# A Helical Minibinder Meets a LytTR Domain

Our target is a LytTR family DNA-binding domain-containing protein from Flavobacteriaceae, and the sequence may represent just one domain of it.

The target sequence: MFVRSDRRMIKIDFNAIIYIESYSDYIKIHLANETITTREAISAIEAKLPKEQFIRIHRSYILSIANITSFTHEEITINNKSLPISRSYKKDVLNILEKF

We start from this minibinder of 85 residues: MKALKAFVMSLSNEEIEEEIRQLEKKGEYVNLRDLRIAFFIQKELERRLKEASPETRRRIRKLIRAVKELRKEIKEVLRERLEAQ

In silico complex, binder last:
Amino acid sequence: MFVRSDRRMIKIDFNAIIYIESYSDYIKIHLANETITTREAISAIEAKLPKEQFIRIHRSYILSIANITSFTHEEITINNKSLPISRSYKKDVLNILEKF
Amino acid sequence: MKALKAFVMSLSNEEIEEEIRQLEKKGEYVNLRDLRIAFFIQKELERRLKEASPETRRRIRKLIRAVKELRKEIKEVLRERLEAQ
């Protein structure tokens, strides 16, 4: 995936992405050792992502399915971070189980 | 996901059998990582089945049946947890 950051196009490997966060006017793409910031809508980023590898759980969060460790009825844990599941995305989160 | 797949591929059939037993003992304490382990165990056993000797094939088929049931049970636990209030 290519994203614009600091007037440069940066190539990001899908397998390197842990989760993606909408923060203010920016999208933060969290990798293992760094965070890449870009001015794009989260829905535009979502459209670039392979649907078999990523799941949107909230208006503000897209997660790499491979990096999810657990969940409760209201949160998903990815690495050591818990992120909220919004009610409108709960059905999509249930579909994760069908992949395994 | 690559790390977990590689971990499972490195296990002997005996080690896989022990992993299945440990997962079965977790009951309601299972998580999504456990489901992924069970998934990769099944895929690896299916791969090994194709090349196994006649004696080993019977043991592998038994393990495949066990892990299929385990995956079903883990999914039920996780689904109930996600749908809880």
């Amino acid at each position: 995936m290519f994203v614009r950051s600091d007037r440069r196009m940066i190539k990001i490997d899908f397998n390197a992405i842990i989760y993606i966060e909408s923060y203010s006017d920016y999208i933060k793409i969290h990798l293992a050792n760094e965070t890449i910031t870009t001015r794009e809508a989260i829905s535009a980023i979502e459209a670039k992502l392979p649907k078999e590898q990523f799941i949107r759980i909230h208006r503000s969060y897209i997660l790499s399915i491979a990096n999810i460790t657990s969940f409760t009825h209201e949160e998903i844990t990815i690495n050591n971070k818990s992120l909220p599941i919004s009610r409108s995305y709960k059905k999509d989160v249930l579909n994760i189980l069908e992949k395994f | 996901m690559k790390a977990l797949k590689a971990f499972v591929m490195s296990l002997s059939n005996e080690e896989i059998e022990e992993e299945i037993r440990q997962l079965e003992k977790k009951g309601e304490y299972v998580n999504l990582r456990d489901l992924r382990i069970a998934f990769f165990i099944q895929k690896e056993l299916e791969r090994r089945l194709k090349e196994a000797s006649p004696e080993t094939r019977r043991r592998i088929r038994k393990l495949i049946r066990a892990v299929k049931e385990l995956r079903k049970e883990i999914k039920e636990v996780l689904r109930e947890r996600l749908e809880a209030q």

The site combines a target strand, Thr69 to Phe71, with the short stretch before it and a helix running from around Lys90 toward the terminal Phe100. The binder approaches mainly with its third and fourth helices.

All the structures here are computed, and every effect comes from a prediction model's assessment of the interface, with nothing measured. We make each candidate from the current lead, the best design so far, and compare the two.

## Helices three and four

We begin with Lys2 to Arg, Phe39 to Gln, Leu78 to Arg and Leu82 to Ala. In this candidate, the predicted interaction with the target is greatly weakened, and the model finds no convincing way to place the binder.

Binder Lys2 has no steady contact to lose. But Phe39 normally rests on the target's Phe100, Leu78 on Phe71 and Leu97, and Leu82 on Phe71, Val93 and Leu94. Making those hydrophobic side chains polar or small probably strips away too much packing, though we cannot divide the blame.

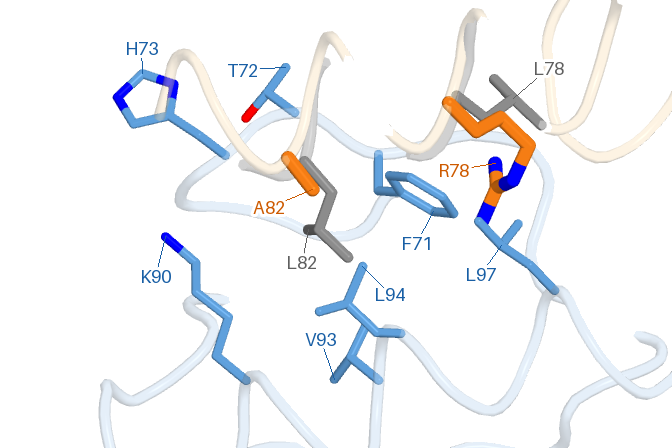
Leu82 to Ala and Leu78 to Arg are laid onto the earlier pose near target Phe71, Leu94 and Leu97, with old side chains gray, new ones orange and target residues blue. Dashes in these pictures mark polar contacts in a single prediction; the text follows the consensus of the predictions, so the two can differ.

Next is Arg36 to Val, which is predicted to bind more loosely than the current lead. From helix three, the arginine hydrogen-bonds to the target backbone at Ile65, Ala66 and Ile68, and lies against Ala66 and Phe100. Valine keeps only the Phe100 contact. Elsewhere, binder Asn31 gains a hydrogen bond to target Thr69, while Leu32 and Lys75 each lose one. Valine may be too short to make up for what arginine supplies.

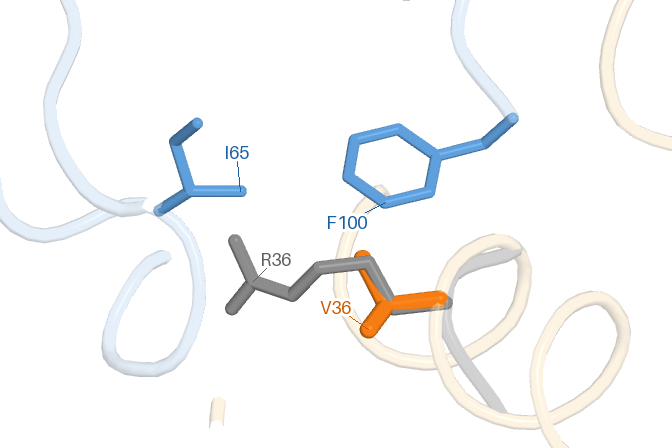
Arg36 to Val is shown beside target Ile65 and Phe100, with the old binder laid onto the new pose.

Now take Leu32 to Arg, Arg36 to Phe, Arg79 to Lys and Leu82 to Lys. Relative to the current lead, they make the modelled interaction far weaker, and no reliable pose emerges. In the lead, binder Leu32 touches target Ile68 and Ile96, while Arg79 and Leu82 share Leu94. Replacing two leucines with charges on a hydrophobic surface is a plausible cause, but the phenylalanine, which removes Arg36's hydrogen bonds, could also contribute.

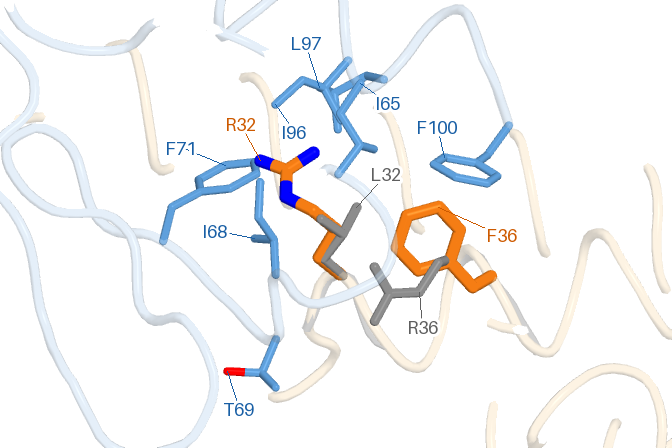
Leu32 to Arg and Arg36 to Phe are laid onto the earlier pose near target Ile65, Ile68, Ile96 and Phe100.

What about Leu35 to Gln? On this prediction, binding would be much weaker. The leucine, in helix three, nestles against target Leu97 and Phe100, whereas with glutamine the binder has no dependable placement. The two side chains are similar in size, so the likely trouble is a polar amide between greasy neighbours.

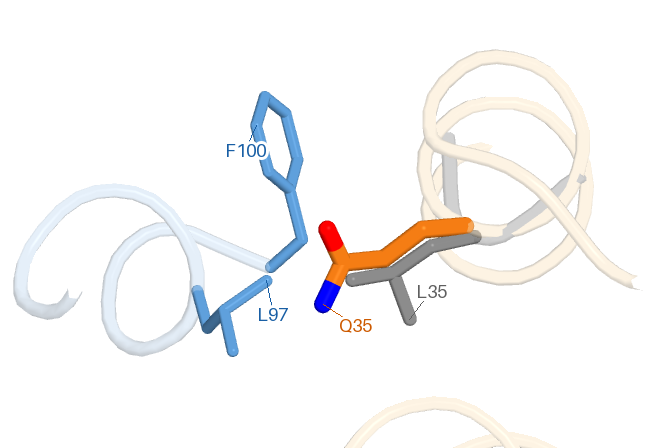
Leu35 to Gln is laid onto the earlier pose beside target Leu97 and Phe100.

For Arg36 to Leu, the computed verdict is improved binding. Like valine, leucine gives up the arginine's hydrogen bonds, but it reaches target Ile65 as well as Phe100. Binder Met1 also picks up Ile65, although Leu32 and Lys75 lose some contacts. I infer that hydrophobic packing can replace those hydrogen bonds if the side chain reaches far enough. Leucine also favors a helix more than valine does. We carry Leu36 forward in the current lead.

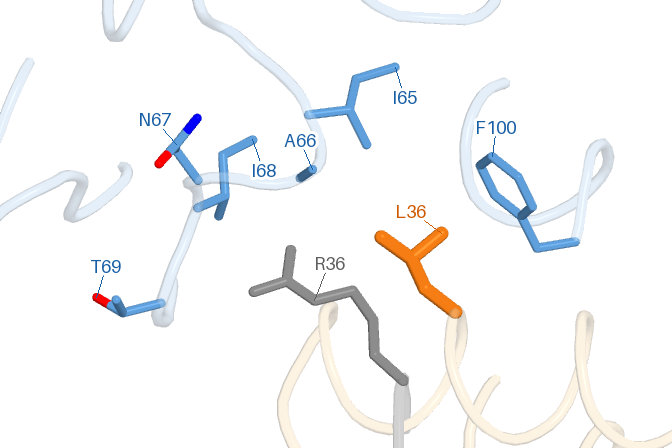
Arg36 to Leu is shown with target Ile65, Ala66, Ile68 and Phe100.

Now we combine Leu35 to Ile, Phe39 to Leu, Arg71 to Leu and Leu82 to Asn. The predicted interaction is severely weakened, with no trustworthy complex to inspect. Three changes affect partners of target Phe100: positions 35 and 39 are reshaped, and binder Arg71 can no longer offer its hydrogen bond to the backbone. Asn82 adds polarity where leucine meets target Phe71, Val93 and Leu94. Any of these could matter.

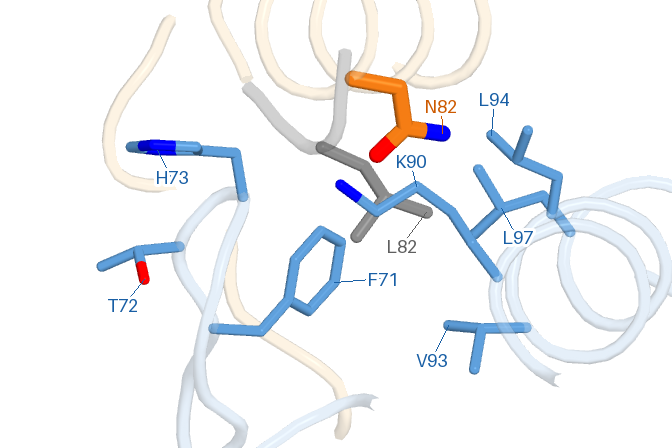
Leu82 to Asn is laid onto the earlier pose near target Phe71, Val93 and Leu94.

## Along the target's strand

This candidate carries Asn31 to His, Phe39 to Met, Leu78 to Phe and Glu83 to Trp, and is expected to bind less tightly than the current lead. The lead's Asn31, in a loop, hydrogen-bonds to the backbone of target Thr69, which histidine merely grazes. Met39 and Phe78 keep their predecessors' partners, and Trp83 adds target Lys90 to the existing Leu94 contact.

Binder Leu32 and Lys75 gain contacts too, but Leu35 loses target Leu97 and Met1 loses Ile65. The larger side chains may be shifting the fit, though no single change is isolated.

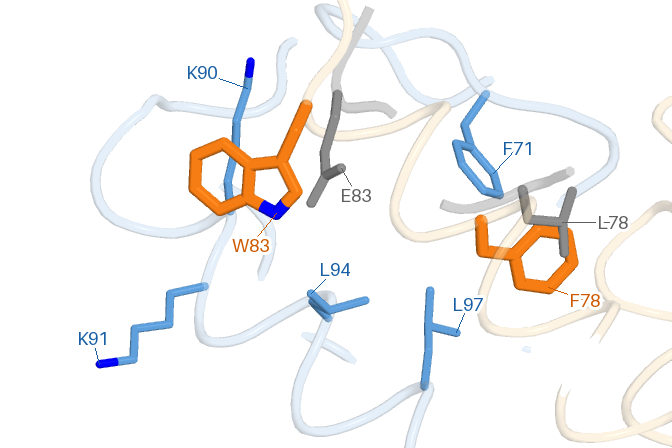
Leu78 to Phe and Glu83 to Trp are shown with target Phe71, Lys90, Leu94 and Leu97.

Compared with the current lead, Arg81 to Ser makes the predicted interaction weaker. The arginine, in helix four, leans on target Phe71. With serine that contact goes, as does the one between binder Met1 and target Ile65, while binder residues 81 and 84 form backbone hydrogen bonds to target His73. Apparently those bonds do not repay the loss of a long side chain covering an aromatic ring.

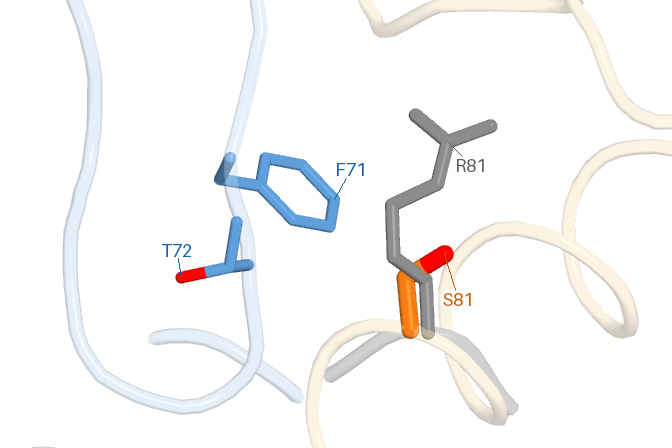
Arg81 to Ser is shown beside target Phe71 and Thr72.

Then comes Arg33 to Gln, and on this prediction binding would be stronger. In the current lead, this helix-three arginine only brushes target Ala66 and Ile68. Glutamine makes a hydrogen bond to the Ala66 backbone, so its shorter, neutral side chain seems better matched to the distance. Gln33 joins Leu36 in the current lead.

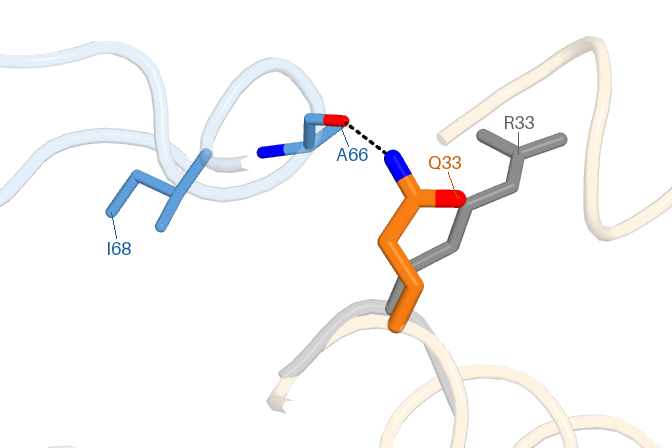
Arg33 to Gln is shown beside target Ala66 and Ile68.

## Facing the target's terminal helix

With Leu78 to Lys, the verdict is far worse predicted binding. Leucine bridges target Phe71 and Leu97, spanning strand and helix, and with lysine the model cannot settle on a pose. Burying a charge there is probably costly, which also fits the earlier candidate containing Arg78.

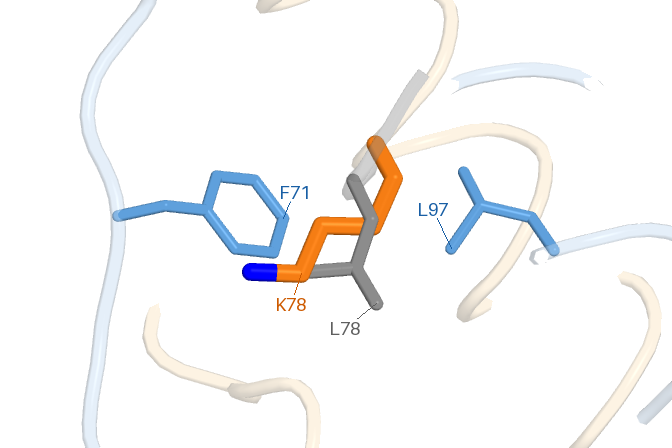
Leu78 to Lys is laid onto the earlier pose beside target Phe71 and Leu97.

In the Phe39 to Leu candidate, the modelled interaction is sharply weakened. The contact between binder Phe39 and target Phe100 gives way to an uncertain placement of the whole binder. Since leucine is also hydrophobic, the ring's reach or flat face seems important. This change alone could account for the result of the earlier combination containing it.

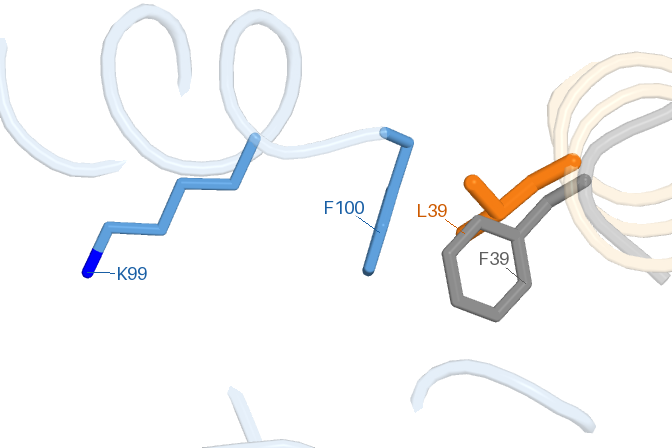
Phe39 to Leu is shown near target Lys99 and Phe100.

Consider Lys75 to Asn, Arg79 to Glu, Arg81 to Asp and Leu82 to Arg, all in helix four. Binding is predicted to be far looser than for the current lead, with no credible docking.

In the lead, binder Lys75 lies along target Leu97 and Phe100, and Arg79 touches Leu94 and forms a salt bridge with Glu98. Glu79 would put like charges together. Asp81 shortens the side chain covering target Phe71, and Arg82 brings charge to a hydrophobic patch. We cannot tell which dominates.

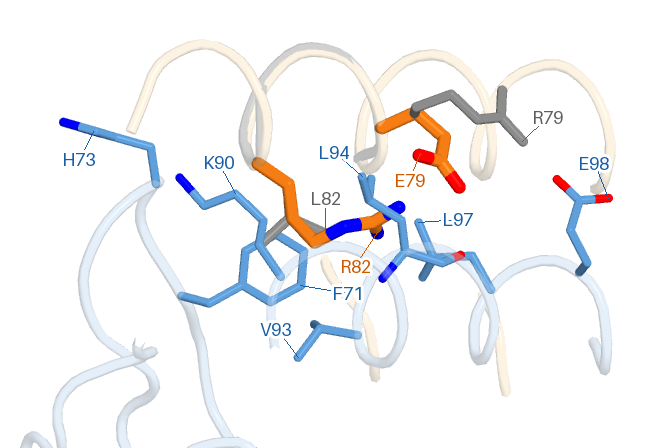
Leu82 to Arg and Arg79 to Glu are laid onto the earlier pose near target Phe71, Val93, Leu94 and Glu98.

Against the current lead, Leu35 to Glu makes the computed interaction much weaker. No well-defined arrangement replaces leucine's contacts with target Leu97 and Phe100. As with glutamine, the likely cost is taking a polar group out of water, and this time it is charged.

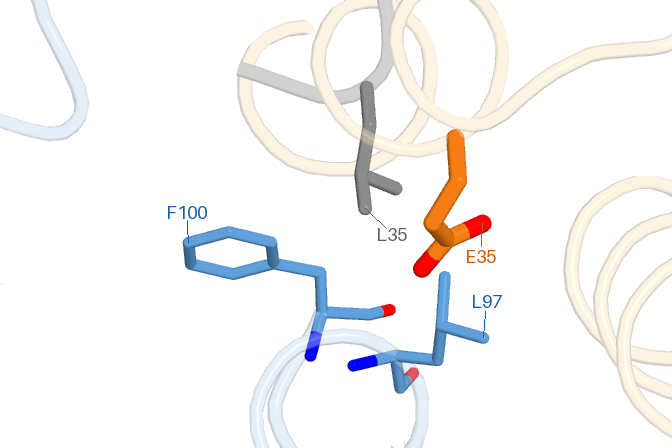
Leu35 to Glu is shown beside target Leu97 and Phe100.

And Leu35 to Trp? The prediction is that binding would be much weaker, again without a secure pose. Tryptophan offers plenty of hydrophobic surface, but is probably too bulky for leucine's place against target Leu97 and Phe100. Together, the changes at 35 suggest that both size and chemistry matter.

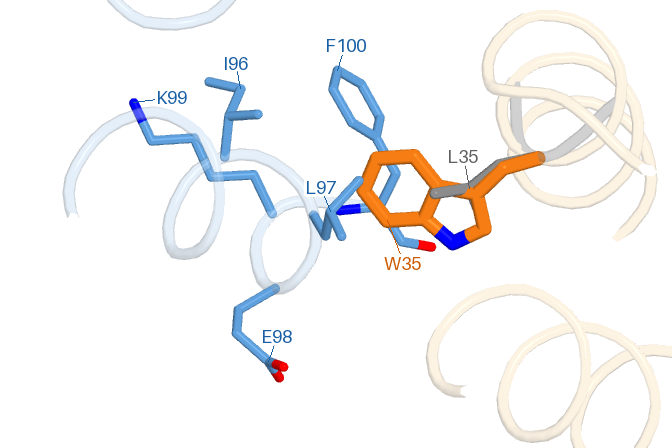
Leu35 to Trp is laid onto the earlier pose near target Ile96, Leu97 and Phe100.

## Around the loop before helix three

For Asn31 to His by itself, the verdict is that predicted binding holds about steady. In the current lead, asparagine now rests against target Ser70. Histidine only skims Thr69 and Ser70, and binder Met1 gains a contact with target Gln53. This loop position seems to tolerate the swap, but we keep the lead as it is.

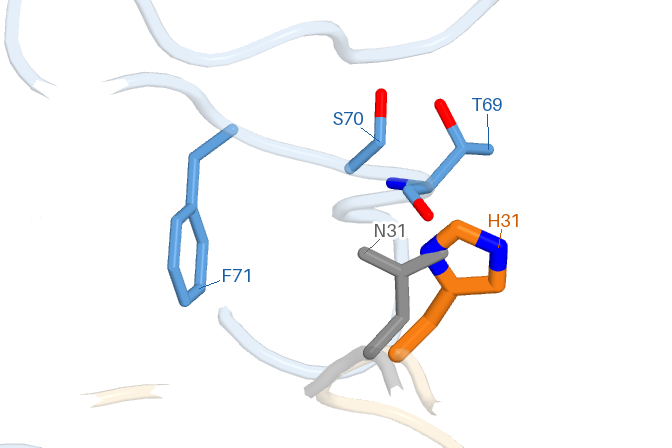
Asn31 to His is shown with target Thr69, Ser70 and Phe71.

Now we try Asn31 to Gln, Leu32 to Ile, Phe39 to Tyr and Glu83 to Leu. In this candidate, the predicted interaction is strengthened. Where the lead's Leu32 touches only target Ile68, isoleucine also reaches Phe71 and Leu97. Gln31 stays on Ser70, Tyr39 keeps an aromatic ring on Phe100, and Leu83 gives Leu94 a hydrophobic partner in place of an acid.

Binder Leu36 also gains target Ala66, and Lys75 gains packing and a backbone hydrogen bond with Glu98. Fuller hydrophobic coverage is a reasonable explanation, but the credit belongs to the group. All four changes enter the current lead.

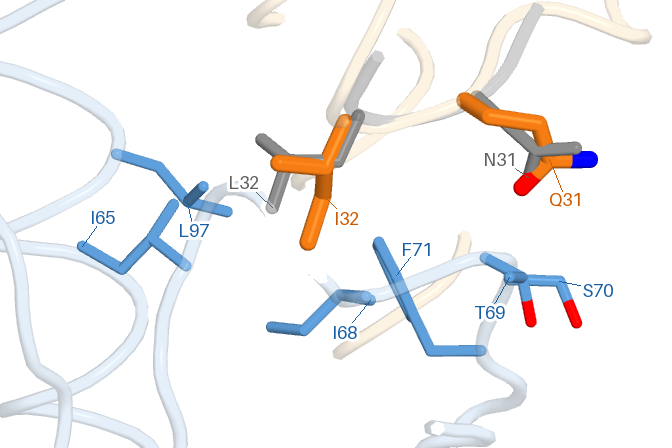
Leu32 to Ile and Asn31 to Gln are shown with target Ile68, Ser70, Phe71 and Leu97.

We then make Lys2 to Arg, Gln31 to Arg, Ile32 to Met and Tyr39 to Phe. This candidate is expected to bind far more loosely than the current lead. Arg2 keeps lysine's contact with target Asn15, Arg31 moves from Ser70 to Thr69, Met32 adds Phe100 to isoleucine's partners, and Phe39 stays on Phe100.

Farther away, binder Arg81 gains a backbone hydrogen bond with target His73, but Lys75 lets go of Glu98 and Arg79 stops touching Leu94. Helix four may have shifted, though these contacts do not readily explain so large a drop.

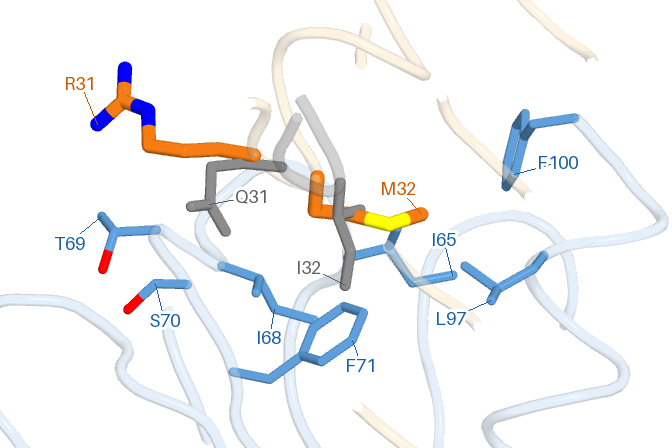
Ile32 to Met and Gln31 to Arg are shown with target Ile68, Thr69, Ser70, Phe71 and Phe100.

## The whole interface

The best design overall carries Asn31 to Gln, Leu32 to Ile, Arg33 to Gln, Arg36 to Leu, Phe39 to Tyr and Glu83 to Leu. It is predicted to bind far better than the start, with a confidently modelled interface.

Its sequence: MKALKAFVMSLSNEEIEEEIRQLEKKGEYVQIQDLLIAYFIQKELERRLKEASPETRRRIRKLIRAVKELRKEIKEVLRERLLAQ

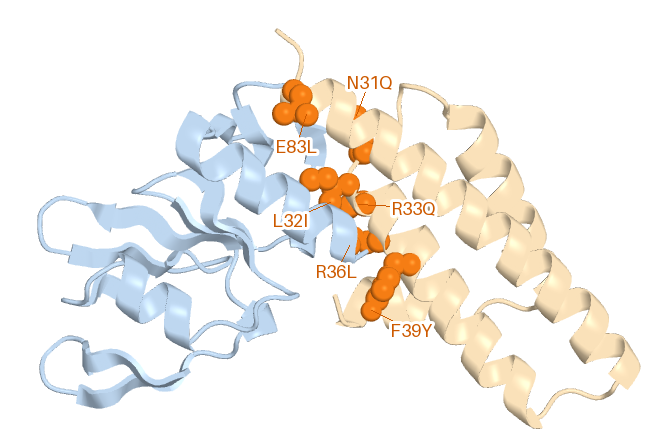
The final complex shows the target in pale blue and the binder in pale orange, with side chains that differ from the start as orange spheres.

So what does this target want? The predictions favor well-fitted hydrophobic cover over its Ile65, Phe71, Leu94, Leu97 and Phe100. On the binder, that means leucine at 35, 36 and 78, and an aromatic ring at 39. Ile32, Leu82 and Leu83 extend the cover, although none is tested alone.

Around that core, they favor Gln33 bonding to the target's Ala66 backbone and a long side chain such as Arg81 over target Phe71. Binder Arg71, Lys75 and Arg79 supply polar contacts to target Glu98 and Phe100, with their separate contributions unknown.

The predictions argue against polar or oversized residues at 35, charge at 78, leucine at 39, and short side chains such as valine at 36 or serine at 81. Small or polar replacements at 82 are suspect too, on the evidence of combined changes only.